Q: The target is gamma-glutamylcyclotransferase from Fulvivirga: MYKNRVKYFAYGSNMDIEHLERLKVKVFKAEPAILPEYQLTFNVKDYDLPGVGYANIIQSYTDQVEGILITTDEASVTYIDLYENFPVDYKKENHKVKLRNGETETAYLYIANDSRCEEGLKPLNNHLFHLLKAKHFISEEYYEKLKQIDSIPVSEYK

The starting minibinder is: MKEPSEEYRSEYQQIRRDFLYAGVDGLERLFNGEDFETVKREITDEFKEKYKNINSESIKRQFKRLIDILEEKWKELQ

The predicted pose of the binder on its target:
């Protein structure tokens, strides 16, 4: 029994495993997973860059979010918390996710606090690029949908 | 397709990345038992030197938030 292992569902930039490793996050396992009855959005306002939004999920009974179930440790959760600016920008919730083998797992994930959400935002292109790195963990249909998301070139900002 | 590089980051993204990595390194030092005031001082001195020409209130708030997070995690370790 692995008492210090933590299951984390990544649906945003943390689907980029290399990005996680640069944050000193330990990835003991990474496997495709689906969060049902949610949809991906980019409604978490950047503090400095006008019009920029970060990944979030909102309830949507006809949709699902595809992502990665990451097995990690408690020190790594602290590093992820820093990246997410927890608990100010995001809160943590436990949710059941579905694996490709049909089993479910309980994992924690980050959902933005309502005070940080705003409509009409778009991701920066390099933020979206992190999600696209998860091509081999998500369905071809989901990947094509991610590619269609309107994004802001980072060159528009200094 | 090229991987993201410094060419794909704005100045503000680079500063936030620097703060993030300093915070991760700081947390690791605290997990290893280093004194919070020493970690805080060294991070503060580094960023004062590196960003001494920046007068952004947003950058100052982000830095204060970083230090507050380190302090909160240090308290949890006690």
């Amino acid at each position: 029994m692995y008492k210090n292992r933590v299951k984390y569902f990544a649906y945003g930039s943390n689907m980029d495993i290399e990005h996680l490793e640069r944050l000193k996050v330990k990835v003991f396992k990474a496997e495709p997973a689906i969060l049902p009855e949610y949809q991906l959005t980019f409604n978490v306002k950047d503090y400095d860059l006008p019009g920029v939004g970060y990944a979030n999920i909102i309830q949507s009974y006809t949709d699902q979010v595809e992502g990665i179930l990451i097995t990690t440790d408690e020190a790594s959760v602290t590093y992820i918390d820093l990246y997410e600016n927890f608990p100010v920008d995001y809160k943590k919730e436990n949710h059941k996710v579905k694996l490709r083998n049909g089993e479910t797992e309980t994992a924690y994930l980050y959902i933005a606090n309502d005070s940080r959400c705003e409509e009409g935002l778009k991701p920066l292109n390099n933020h979206l690029f992190h999600l696209l790195k998860a091509k081999h963990f998500i369905s071809e249909e989901y990947y094509e949908k991610l590619k269609q998301i309107d994004s802001i070139p980072v060159s528009e900002y200094k | 397709m090229k991987e993201p590089s410094e060419e794909y980051r704005s100045e503000y993204q680079q500063i936030r990345r620097d703060f993030l990595y300093a915070g991760v390194d700081g947390l690791e030092r605290l997990f290893n038992g280093e004194d919070f005031e020493t970690v805080k001082r060294e991070i503060t001195d580094e960023f004062k030197e590196k960003y001494k020409n920046i007068n952004s209130e947003s950058i100052k708030r982000q830095f204060k938030r970083l230090i507050d997070i380190l302090e909160e995690k240090w308290k949890e370790l006690q």

A: All structures and binding outcomes here are predictions, with no experimental measurements behind them.

Q: What do the binder mutations S10->D and Q62->H do? S10 rests on target Y157, and Q62 grazes target D48.

A: They are predicted to be tolerated, with little change, and the starting design remains the parent. H62 hydrogen-bonds to D48, perhaps offsetting lost hydrogen bonds to target N126 and K158.

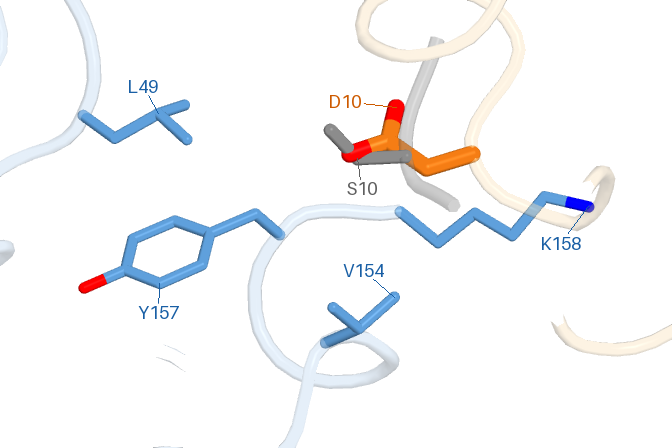
S10->D near target V154, Y157 and K158, with the old side chain gray, the new orange and target residues blue, as in all close-ups. These views use one predicted model apiece and draw its polar contacts as dashes; the text counts only contacts that most of the models share.

Q: How about Y21->F, D25->F, L27->Q and R65->Q? On the target, Y21 contacts R22 and L23, D25 salt-bridges K24, L27 meets T78, Y79 and L82, and R65 brushes Y47 and N85.

A: Computed binding goes down sharply, leaving no reliable pose. Losing a salt bridge while making a hydrophobic contact polar could explain it.

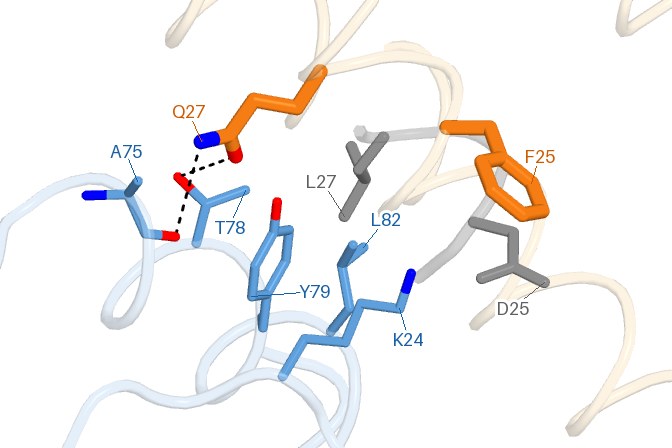
L27->Q and D25->F beside target K24, T78, Y79 and L82.

Q: And G23->N with V24->L? G23 skims target L82, while V24 sits against target L23, K24 and Y79.

A: Predicted affinity is lower. Both new residues reach L82, but contacts with target L23, T78 and Y157 are lost elsewhere, so the added bulk may unseat the helix.

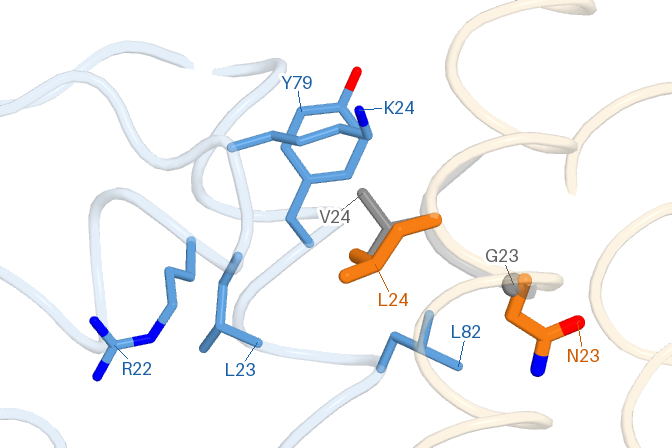
V24->L and G23->N near target L23, K24, Y79 and L82.

Q: What about E6->G and Q13->Y? E6 has no lasting partner, and Q13 hydrogen-bonds to target N126.

A: The pair is predicted to be advantageous and becomes the parent. The binder shifts, with Y13 hydrogen-bonding to target D46 and lying against L49. G6 makes no steady contact, so the tyrosine is the likelier contributor, though it is not tested alone.

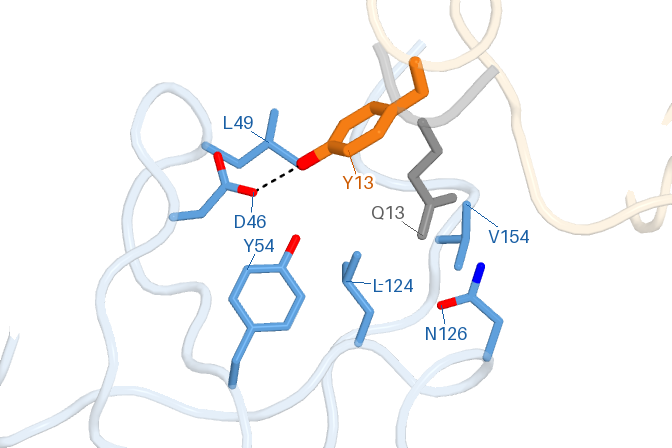
Q13->Y among target D46, L49 and N126.

Q: Next are S10->L, Y12->M and V24->I. S10 now lacks a steady partner, Y12 hydrogen-bonds to target D48, and V24 touches target L23, K24 and Y79.

A: Computed binding goes up, making this the parent. In a shifted pose, L10 meets target V154 and K158, M12 rests on D48, and I24 adds L82. Greater hydrophobic coverage probably outweighs the lost salt bridges of binder R16 and D25.

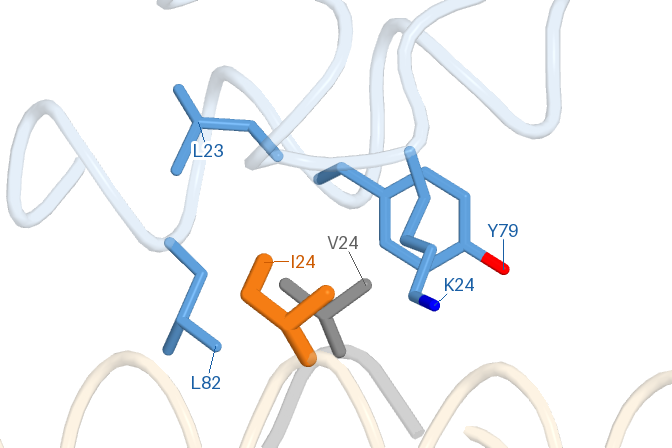
V24->I against target L23, K24, Y79 and L82.

Q: What happens with R9->L, L10->R, I24->Q and F31->R? On the target, R9 contacts P50, L10 meets V154 and K158, I24 covers L23, K24, Y79 and L82, and F31 covers A75, T78 and Y79.

A: They are predicted to be severely damaging, and no dependable pose emerges. Three hydrophobic contact residues turn polar or charged at once, plausibly removing too much nonpolar packing.

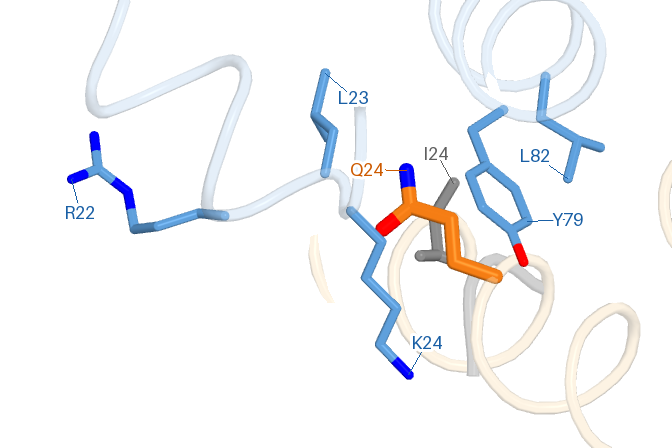
I24->Q near target L23, Y79 and L82.

Q: And D25->E, F31->N and K73->L? D25 only grazes target K24, F31 lies on target A75, T78 and Y79, and K73 touches T78.

A: This variant is predicted to destabilize the complex. N31 hydrogen-bonds to Y79, but E25 has no steady partner, L73 hardly reaches T78, and binder R16 stops packing against target D48. One hydrogen bond may not repay those losses.

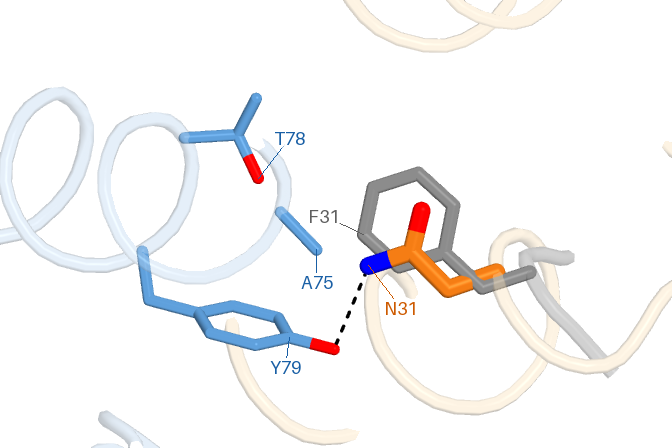
F31->N beside target A75, T78 and Y79.

Q: How do M12->L, R16->L, I24->L and F31->E fare? M12 touches target D48, which R16 salt-bridges while contacting Y47. I24 and F31 flank target Y79.

A: Predicted affinity is far lower, with no trustworthy pose. Leucine cannot replace arginine's charge pairing with the acidic loop, a plausible cause among the four.

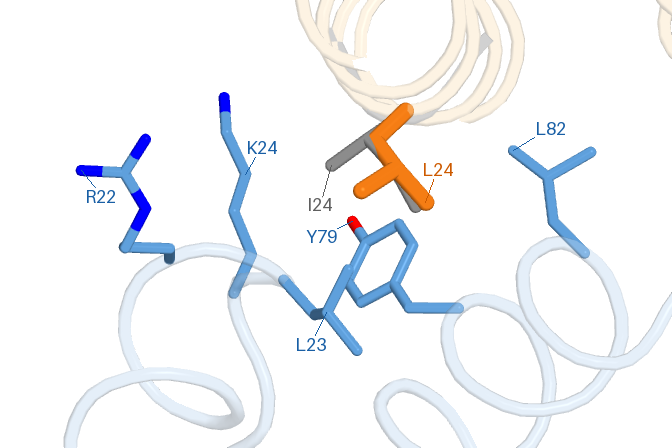
I24->L near target L23, Y79 and L82.

Q: What of L10->Y, I24->V and K73->Q? L10 contacts target V154 and K158, I24 spans target L23 to L82, and K73 meets target T78.

A: Computed binding goes down. Y10 adds target Y157 and Q73 keeps T78, but V24 falls short of L82, suggesting that isoleucine's extra carbon is useful.

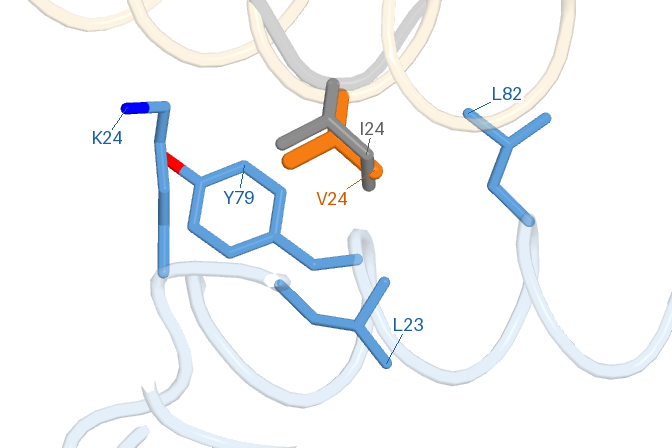
V24 replacing I24 near target L23, Y79 and L82.

Q: Consider R16->M, E28->R and F31->L. R16 salt-bridges target D48, E28 salt-bridges target K24, and F31 covers target A75, T78 and Y79.

A: The predicted destabilization is large. M16 has no steady contact, binder M12 and Y13 lose packing on the acidic loop, and L31 misses T78. R28 also puts positive charge beside K24, so electrostatics probably suffers at both sites.

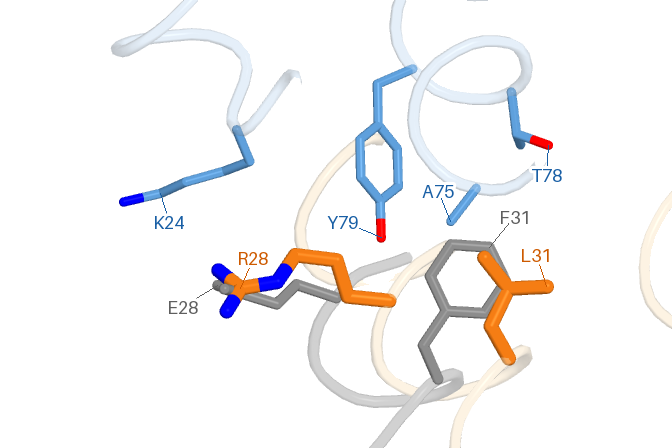
F31->L and E28->R near target K24, T78 and Y79.

Q: And E28->S, F31->K and K73->L? E28 pairs with target K24, F31 lies against target A75, T78 and Y79, and K73 touches T78.

A: They are predicted to be damaging. S28 makes a backbone hydrogen bond to Y79, and K31 bonds to the A75 backbone. However, L73 scarcely meets T78, binder L20 leaves target L82, and R16 loses packing on D48, perhaps loosening the fit.

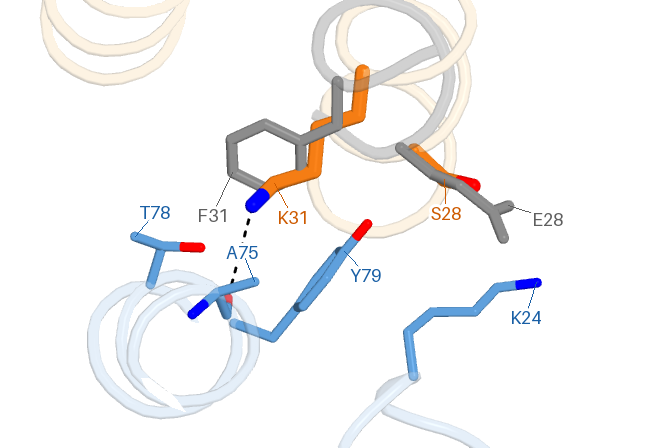
F31->K and E28->S near target K24, A75 and Y79.

Q: What about R16->L, I24->M, F31->N and R65->A? R16 pairs with target D48, I24 and F31 contact target Y79, and R65 now hydrogen-bonds to target N85.

A: Computed binding drops steeply, and the pose cannot be trusted. Every R16 replacement so far accompanies a large loss, implicating its charge, although other mutations always come along.

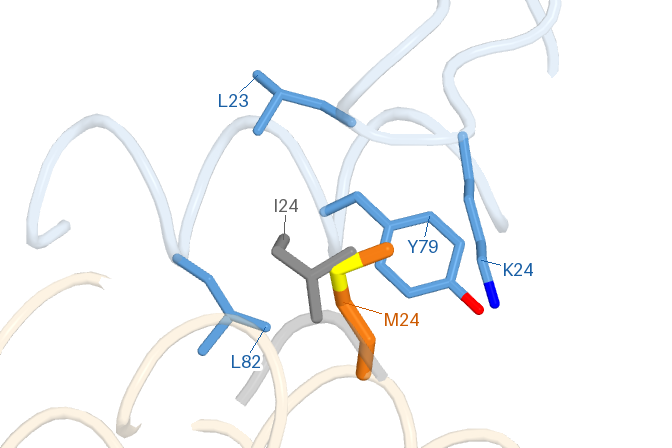
I24->M near target L23, Y79 and L82.

Q: How about L10->A, D25->E, E28->A and K73->M? On the target, L10 meets V154 and K158, D25 brushes K24, E28 salt-bridges it, and K73 touches T78.

A: Predicted affinity is lower. A10 gives up leucine's packing, and A28 touches K24 and Y79 without a salt bridge. New contacts from binder M73 and E76 to target Y2 apparently do not compensate.

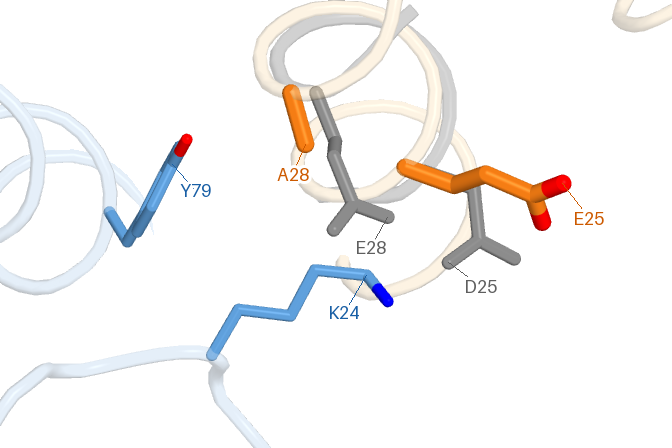
E28->A and D25->E beside target K24 and Y79.

Q: What follows from L20->K, E28->S, F31->N and R65->Y? On the target, L20 contacts L82 and Y83, E28 pairs with K24, F31 covers A75, T78 and Y79, and R65 bonds to N85.

A: This variant is predicted to stabilize the complex and becomes the parent. Y65 lies against L82, N85 and F86 and hydrogen-bonds to the backbones of D81 and F86. K20 keeps leucine's contacts and adds a bond to the Y83 backbone. S28 touches K24, N31 bonds to Y79, and binder R16 regains its salt bridge to D46. Since S28 and N31 also occur in weaker variants, Y65 and K20 are the likelier contributors.

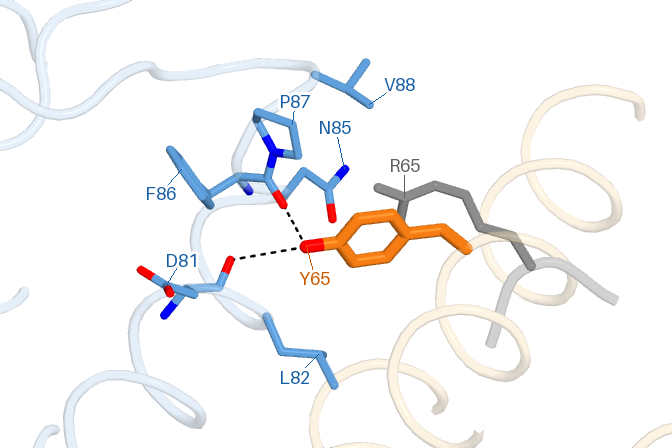
R65->Y among target D81, L82, N85 and F86.

Q: And R9->T, L10->V, L27->F and S28->R? On the target, R9 bonds to the D48 backbone, L10 meets L49, V154 and K158, L27 contacts T78, Y79 and L82, and S28 touches K24.

A: Predicted affinity is much lower, without a credible pose. F27 may crowd its site, R28 may repel K24, and the shorter T9 and V10 may miss their partners.

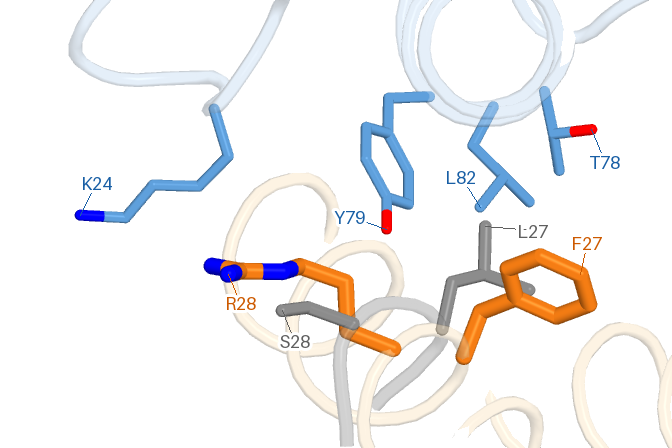
L27->F and S28->R near target K24, T78, Y79 and L82.

Q: What do L10->Y, Y13->L, D25->R and S58->T do? On the target, L10 contacts L49, V154 and K158, Y13 covers L49 and L124, D25 skims K24, and S58 bonds to D48.

A: Computed binding goes down. Y10 adds target Y157 and R25 still barely reaches K24, while L13 loses L124 and T58 loses D48. Those losses probably outweigh the gain.

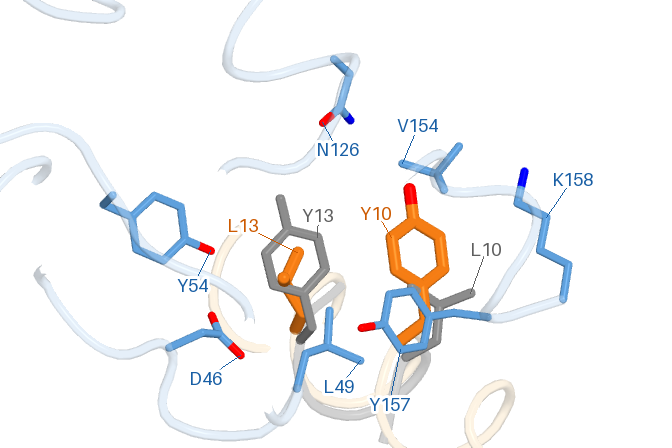
L10->Y and Y13->L near target L49, V154 and Y157.

Q: How about K20->E with D25->N? K20 rests on target L82 and Y83 and bonds to the Y83 backbone, while D25 grazes target K24.

A: The pair is predicted to be damaging. N25 remains marginal, and E20 keeps only L82, probably because glutamate cannot donate a hydrogen bond to a backbone carbonyl. The R16 salt bridge to target D46 and the S58 bond to target D48 also disappear.

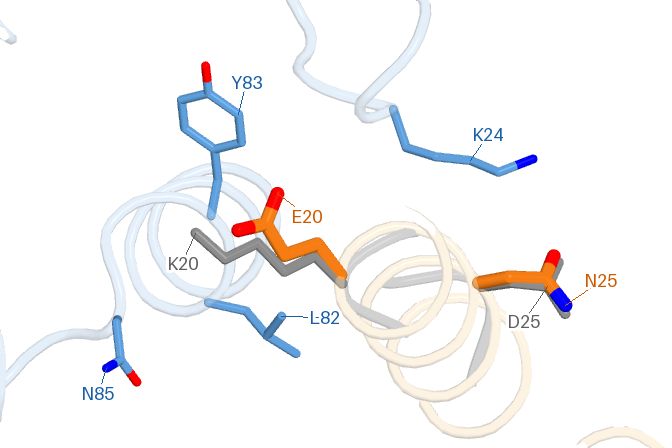
K20->E and D25->N near target K24, L82 and Y83.

Q: And E7->L, R9->E, L27->K and Q62->R? On the target, E7 touches K158 and bonds backbone to backbone with Y157, R9 bonds to the D48 backbone, L27 contacts T78, Y79 and L82, and Q62 bonds to N85.

A: They are predicted to destabilize the complex greatly, and no convincing pose results. E9 would bring negative charge toward the acidic loop, and K27 would put charge on a largely hydrophobic patch. Either could contribute.

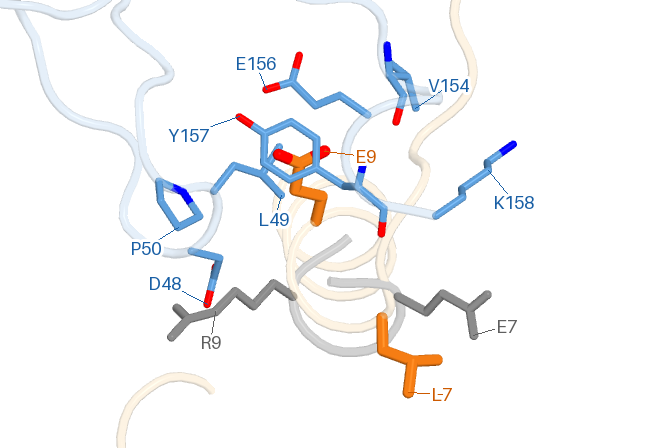
R9->E and E7->L, laid onto the parent's pose, near target D48, P50, Y157 and K158.

Q: Which design is best overall?

A: The current parent, carrying E6->G, S10->L, Y12->M, Q13->Y, L20->K, V24->I, E28->S, F31->N and R65->Y, has a confidently modelled interface and far higher predicted affinity than the start. Its sequence is: MKEPSGEYRLEMYQIRRDFKYAGIDGLSRLNNGEDFETVKREITDEFKEKYKNINSESIKRQFKYLIDILEEKWKELQ

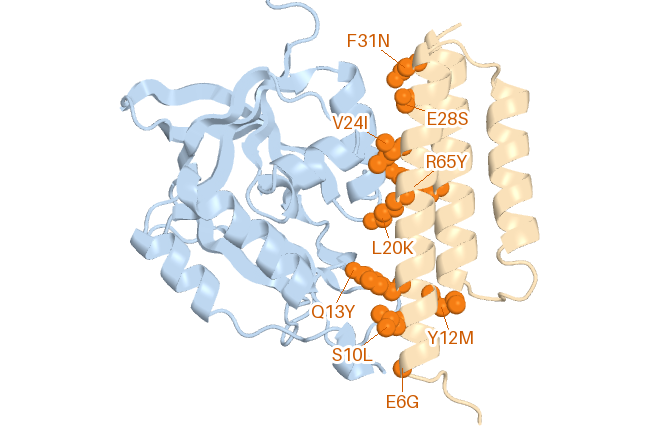
The final complex, with the target pale blue, the binder pale orange and side chains that differ from the start as orange spheres.

Q: What does this target want from a binder?

A: The predictions favor medium-sized hydrophobic side chains, binder I24 and L27, against the target surface around Y79 and L82. They also favor L10 against target L49 and V154, and an aromatic Y13 across L49 and L124. The acidic loop at target D46 and D48 suits a positive R16, supported by hydrogen bonds from R9 and S58. Binder K20 and Y65 combine packing with hydrogen bonds to the target backbone between D81 and F86, and in their company positions 28 and 31 accept small polar residues.

The predictions disfavor removing R16, putting acids at 9 or 20, placing arginine at 28 beside target K24, and making 24 or 27 polar or much bulkier. Because mutations always come in groups, each of these preferences is an inference.